# Side-chain swaps in a nanobody designed against a dienelactone hydrolase family protein

The target was a dienelactone hydrolase family protein from Actinomycetes.

Target sequence: DCPAAVDGPVALVGYCMGAQLALYTAGTHPDRVAAVAGFHGARLATDLPDSPHLLADRITAEVYFGQAENDSAKELERLEKALSEAGVRHRCEVYPGTQHGYTQADTSAYDEEGDRRHRAAMLDLLSRTFRQQSR

Starting nanobody (numbered sequentially, like the target): QVQLQESGGGLVQPGGSLRLSCAASGTFIRLVQMGWYRQAPGKERELVASIFDDDDALYAESVEGRFTISRDNVKNTLYLQMNSLKPEDTAMYYCRDKRYNSWGQGTQVTVSS

The predicted pose of the binder on its target:
Amino acid sequence: DCPAAVDGPVALVGYCMGAQLALYTAGTHPDRVAAVAGFHGARLATDLPDSPHLLADRITAEVYFGQAENDSAKELERLEKALSEAGVRHRCEVYPGTQHGYTQADTSAYDEEGDRRHRAAMLDLLSRTFRQQSR
Amino acid sequence: QVQLQESGGGLVQPGGSLRLSCAASGTFIRLVQMGWYRQAPGKERELVASIFDDDDALYAESVEGRFTISRDNVKNTLYLQMNSLKPEDTAMYYCRDKRYNSWGQGTQVTVSS
């Protein structure tokens, strides 16, 4: 494999099932992941034993989620509870008027305001994360 | 290997104060997220307070305003100042290095009238 190109931790950004993967990865590699941003994420807090919310105790990353209004409210509540109990810095928001896939410009789900909001949130998290690393 | 040793527990009356210490070796506590947890008999272990490598701190709702987490980076020691203690604070208190998932053996705090 390539030698490590990054000496410090990385940030992960994920969409839909990619948000699930990003959160899961933060839980399995807490020494490598400094931040997770997820958008219209799916299956973040299921009843299955490999659900990523069950890894919250191992997460050291700061976590942000910008969820669609029609994403599961039950799963978001379970995720937030797990993150809070695990001492994870986090912010989870529901973007009003949006549906799953709101960032996908070539689909009927696209929502221009939701897309702008998600980009702003992502950049804000990344800015805080890498500014902290440079100290 | 990371080693964590808690001390400072004891028996105290309601309304009293205690300061817990956690001496660490094998890690620099300045560089990691550290935490205090507690476990009361018959209950699951729960987070009490956490401090991040930038000194930001989080507290369980049940202790906010009464407990303060801090650390001394020269002594490599984590602290928990516990004020206005209540009987429900009775528990074994554990220090944890969350990055390496290392735990101390605990120190008992008992609040009893």

All structures, and all verdicts on whether binding rose, fell or held steady, came from computation rather than measurement.

## 1. N101->K

The predicted effect of N101->K on binding was strongly detrimental. In the starting template, N101 of CDR3 rested against target R58, whereas the variant could not be placed reliably. A lysine beside that arginine probably introduced charge repulsion.

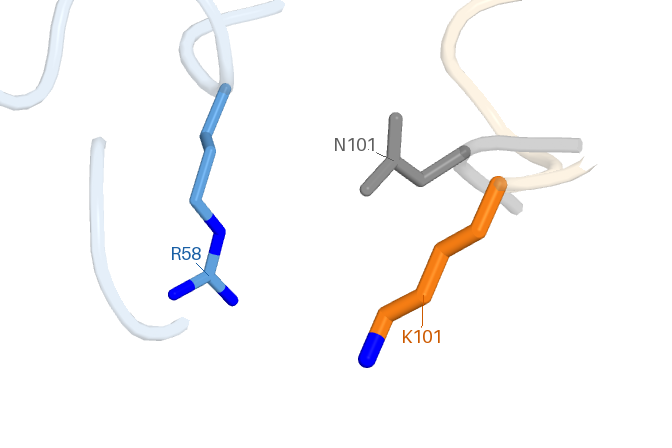
N101->K beside target R58, with the old side chain in gray, the new one in orange and target residues in blue. Each close-up shows one of several predicted models, with close polar atoms joined by dashes; a bond that most other predictions lack is treated as absent in the text.

## 2. F52->Y

Modelling of the F52->Y variant showed a loss in binding relative to the template. The CDR2 ring still lay against target R89, and tyrosine added a hydrogen bond to the backbone of target G87. However, binder D56 lost its salt bridge to R89, which may have outweighed the new bond.

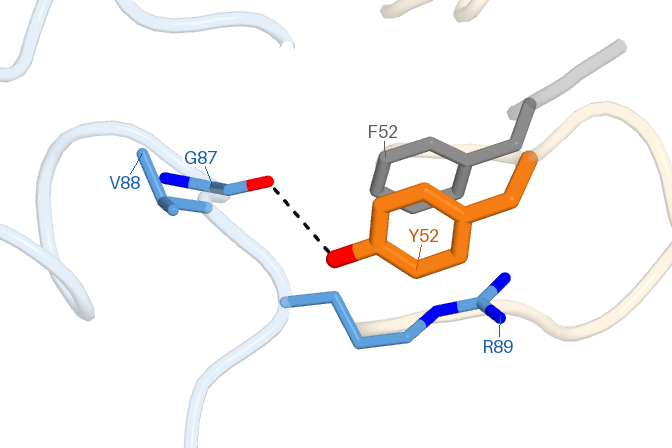
F52->Y with target G87, V88 and R89.

## 3. I29->L

With I29->L, the binder was predicted to bind more tightly, and this candidate became the template. Neither side chain at this CDR1 position held a steady target contact. Binder Q33, however, gave up its hydrogen bond to the target G87 backbone for one to the T60 backbone, and also packed against T60. The benefit was presumably indirect, perhaps through altered loop shape.

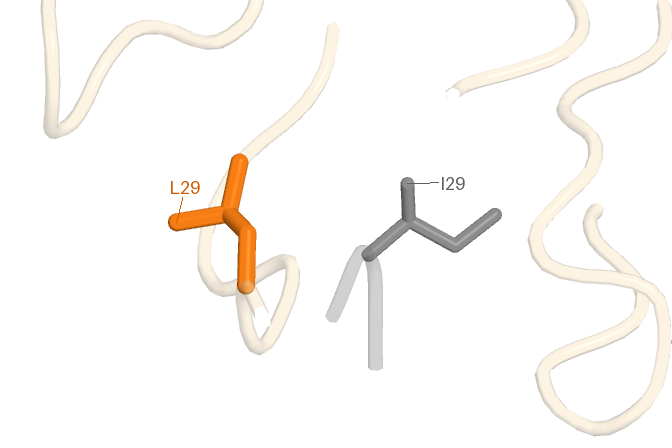
I29->L, with the old binder overlaid on the new pose and no target residue close enough to draw.

## 4. D56->P

The computed effect of D56->P was highly unfavorable. D56 in CDR2 had formed a salt bridge with target R89, and no dependable pose emerged without it. Proline removed the negative charge and may also have strained the loop.

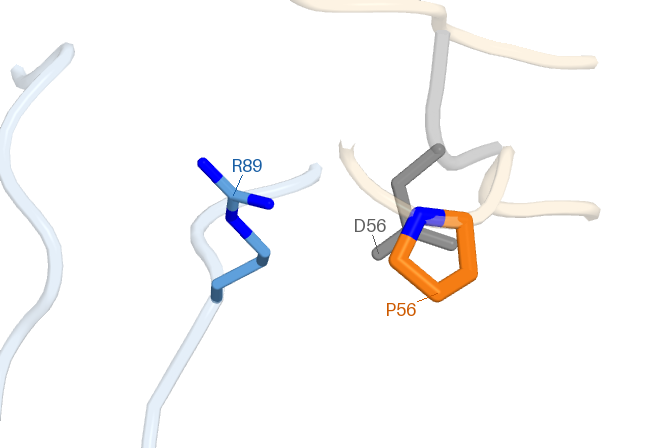
D56->P overlaid on the template's pose, with target R89.

## 5. R96->G

For R96->G, the prediction was a large loss in binding. This CDR3 arginine had paired with D57 in a target helix, despite lying near the like-charged target R58. The glycine variant had no credible placement, suggesting that the salt bridge mattered more than the nearby repulsion.

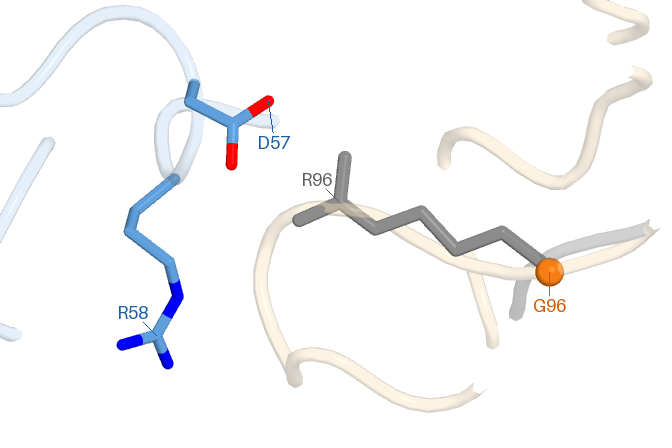
R96->G overlaid on the template's pose, with target D57 and R58.

## 6. D54->F

With D54->F, the binder was expected to bind far less tightly. D54 had supplied CDR2's other salt bridge to target R89, and the variant's pose was too uncertain to interpret. An uncharged ring was probably a poor substitute for the carboxylate.

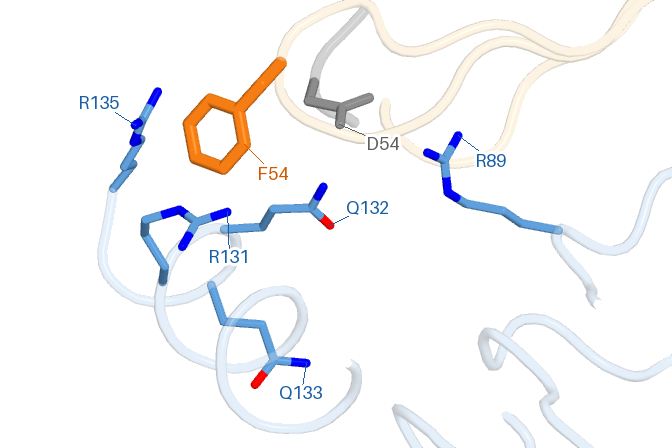
D54->F with target R89, R131, Q132, Q133 and R135.

## 7. R99->L

The modelled effect of R99->L on binding was favorable, and the swap was carried forward. The CDR3 arginine had only grazed target D31. Leucine packed against that loop residue, and its backbone formed a hydrogen bond to target R58. A compact nonpolar side chain apparently seated this stretch better than a long charged one, even beside an aspartate.

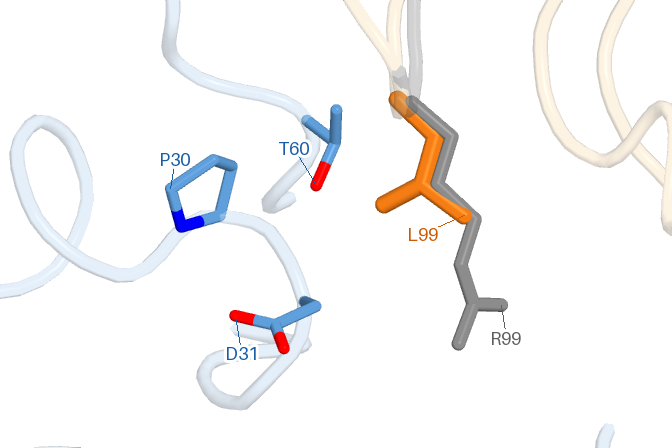
R99->L with target P30, D31 and T60.

## 8. L99->Y

The L99->Y candidate fell far below the template in predicted binding. Tyrosine still contacted target D31, but the backbone hydrogen bond to target R58 disappeared, as did the packing of binder K98 against target T60. The larger ring may have displaced CDR3.

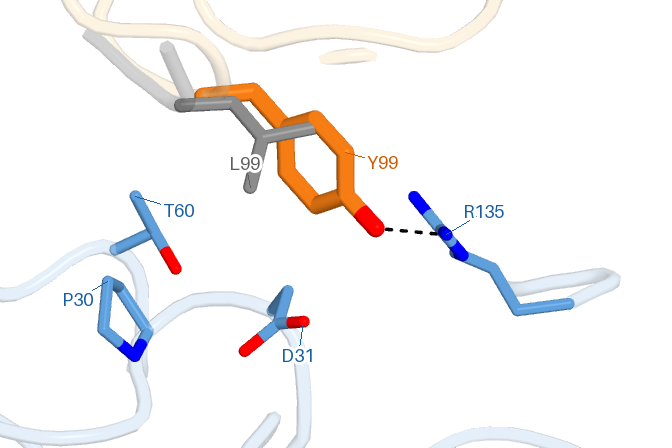
L99->Y with target P30, D31, T60 and R135.

## 9. D55->G/L99->K

With D55->G/L99->K, the modelled binder held the target less tightly. Position 55 in CDR2 made no steady contact before or after, while K99 retained neither of leucine's contacts. Binder Q33 returned from target T60 to G87, and binder L58 left target R89. The result echoed the weaker showing of arginine at 99, although neither swap was isolated.

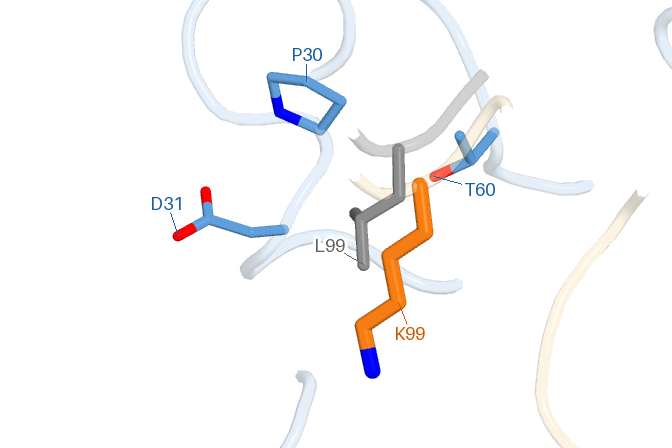
L99->K with target P30, D31 and T60.

## 10. D56->T/L58->W

The predicted effect of D56->T/L58->W was severely detrimental. In CDR2, threonine reduced the salt bridge with target R89 to a hydrogen bond. Leucine had covered both target G87 and R89, whereas tryptophan reached only G87. New packing between binder L47 and target A86 evidently did not compensate, and either swap could have driven the loss.

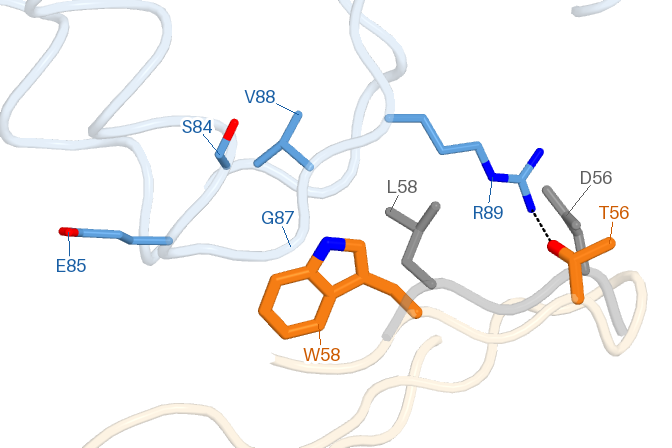
D56->T/L58->W with target S84, E85, G87, V88 and R89.

## 11. V32->I

Computed binding for V32->I was roughly on par with the template, which stayed unchanged. Neither residue at this CDR1 position engaged the target steadily, consistent with the extra carbon making little difference.

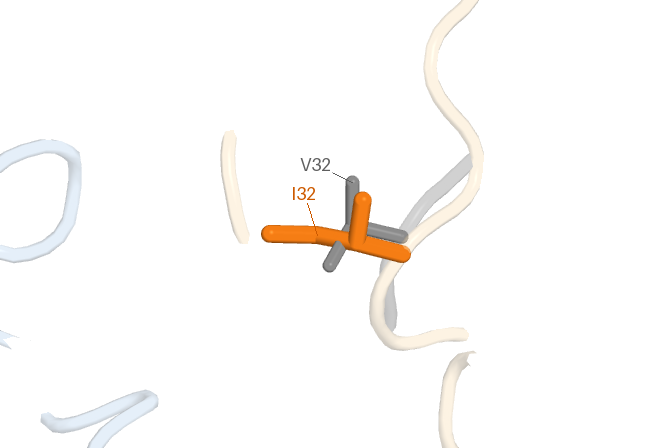
V32->I, with no target residue close enough to draw.

## 12. K98->L

With K98->L, the binder was predicted to bind much more weakly. K98 in CDR3 had packed against target D57, R58 and T60, bonded to R58 through its own backbone, and hydrogen-bonded to the backbones of target I59 and A86. The variant yielded no trustworthy pose. Leucine lacks the reach and the terminal amine that probably tied these target segments to CDR3.

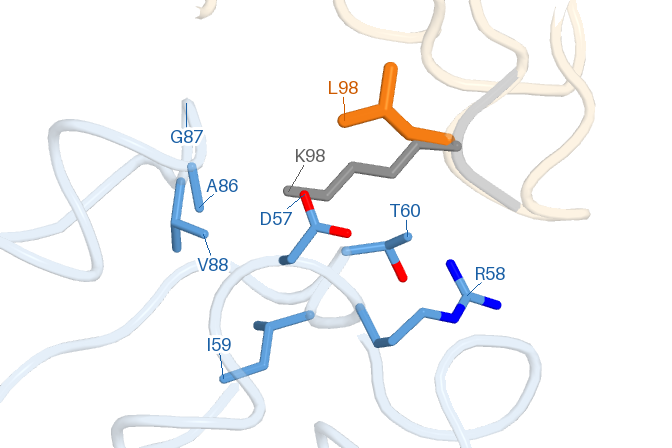
K98->L overlaid on the template's pose, with target D57, R58, I59, T60 and A86.

## 13. R96->N

The computed effect of R96->N on binding was very unfavorable. Arginine had engaged both the carboxylate and the backbone of target D57, while asparagine kept no steady contact. Binder Q33 shifted from target T60 to G87, binder L58 lost target R89, and binder L99 gained target P30. Together with the glycine result, this suggested a need for length and positive charge at 96.

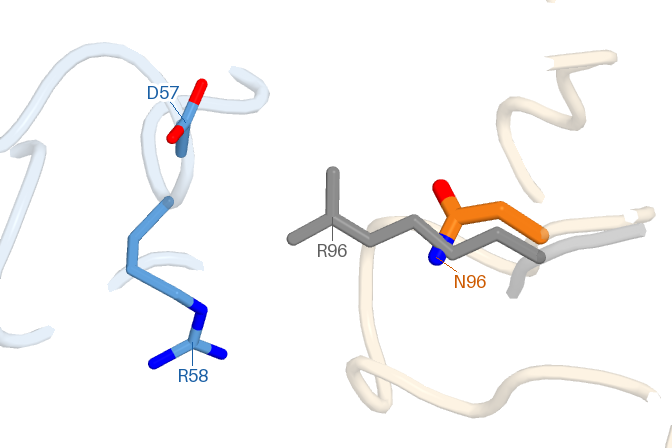
R96->N with target D57 and R58.

## 14. D54->N/L58->N

Modelling of D54->N/L58->N gave a steep loss relative to the template. Binder N54 only brushed target R89, and binder N58 only skimmed target G87 and R89. The salt bridges from both binder D54 and the unchanged D56 were gone. Charge pairing and nonpolar packing were removed together, so their contributions could not be separated.

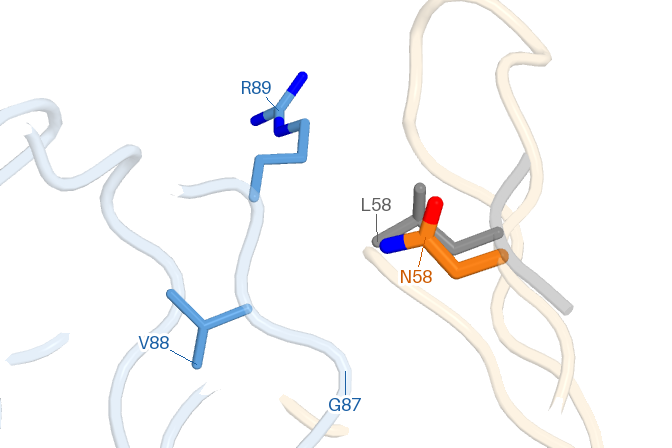
L58->N with target G87, V88 and R89.

## 15. D54->W

With D54->W, the binder was expected to bind less tightly. Tryptophan exchanged the salt bridge to target R89 for packing against Q132 and R135 near the target's C-terminus, and binder R96 lost its hydrogen bond to the target D57 backbone. This packing may explain why the loss was milder than with phenylalanine, but neither ring matched aspartate.

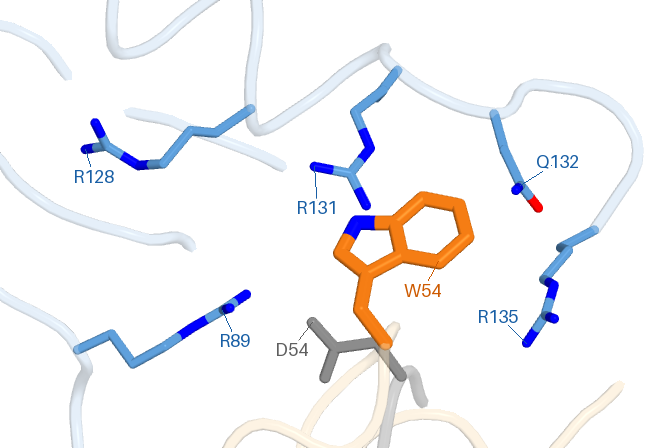
D54->W with target R89, R128, R131, Q132 and R135.

## 16. V32->I/Y100->H

The predicted effect of V32->I/Y100->H was favorable, and both swaps were kept. Unlike valine, I32 packed against target T60, while binder Q33 moved from T60 back to the target G87 backbone and binder L99 added packing with target P30. Position 100 in CDR3 had no steady contact as either residue. Because V32->I alone had been neutral, H100 probably contributed, by itself or jointly with I32, though the contacts did not show how.

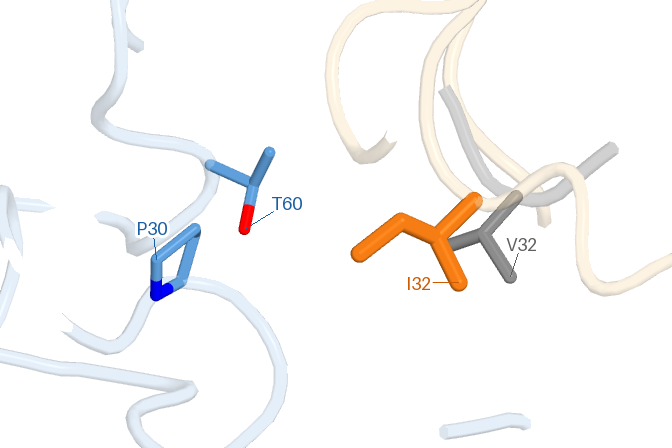
V32->I with target P30 and T60.

## What the predictions favor at this target

The best design overall was candidate 16, which carried I29->L/V32->I/R99->L/Y100->H. It had a confidently modelled interface and was predicted to bind far better than the starting nanobody.

Final sequence: QVQLQESGGGLVQPGGSLRLSCAASGTFLRLIQMGWYRQAPGKERELVASIFDDDDALYAESVEGRFTISRDNVKNTLYLQMNSLKPEDTAMYYCRDKLHNSWGQGTQVTVSS

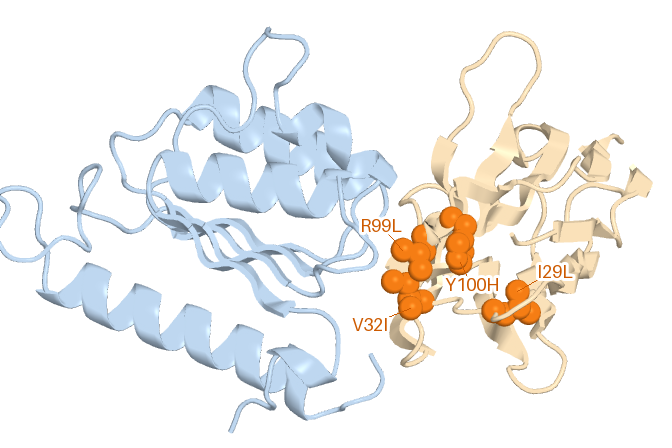
The final complex, with the target in pale blue, the binder in pale orange and side chains that differ from the start as orange spheres.

The predictions favored two anchoring regions. At the target's G87–R89 loop, they favored acidic side chains at binder 54 and 56 to pair with R89, with binder F52 and L58 providing nonpolar packing. At target D57–T60, they favored long basic side chains: binder R96 for the salt bridge to D57, and K98 for hydrogen bonds to the I59 and A86 backbones.

Around these anchors, the preferred design placed moderately sized aliphatic residues against target loops, with binder L99 on P30 and D31 and binder I32 on T60. Binder R30 and Q33 hydrogen-bonded to the backbones of target D31 and G87, respectively. Binder L29 and H100 appeared to help without steady contacts of their own.

The predictions argued against removing any of the four anchoring charges, placing lysine at binder 101 beside target R58, adding a hydroxyl to binder F52, or putting an aromatic or long basic residue at binder 99. Both candidates that replaced binder L58 also fared poorly, though each carried a second swap. New contacts generally did not make up for a lost salt bridge.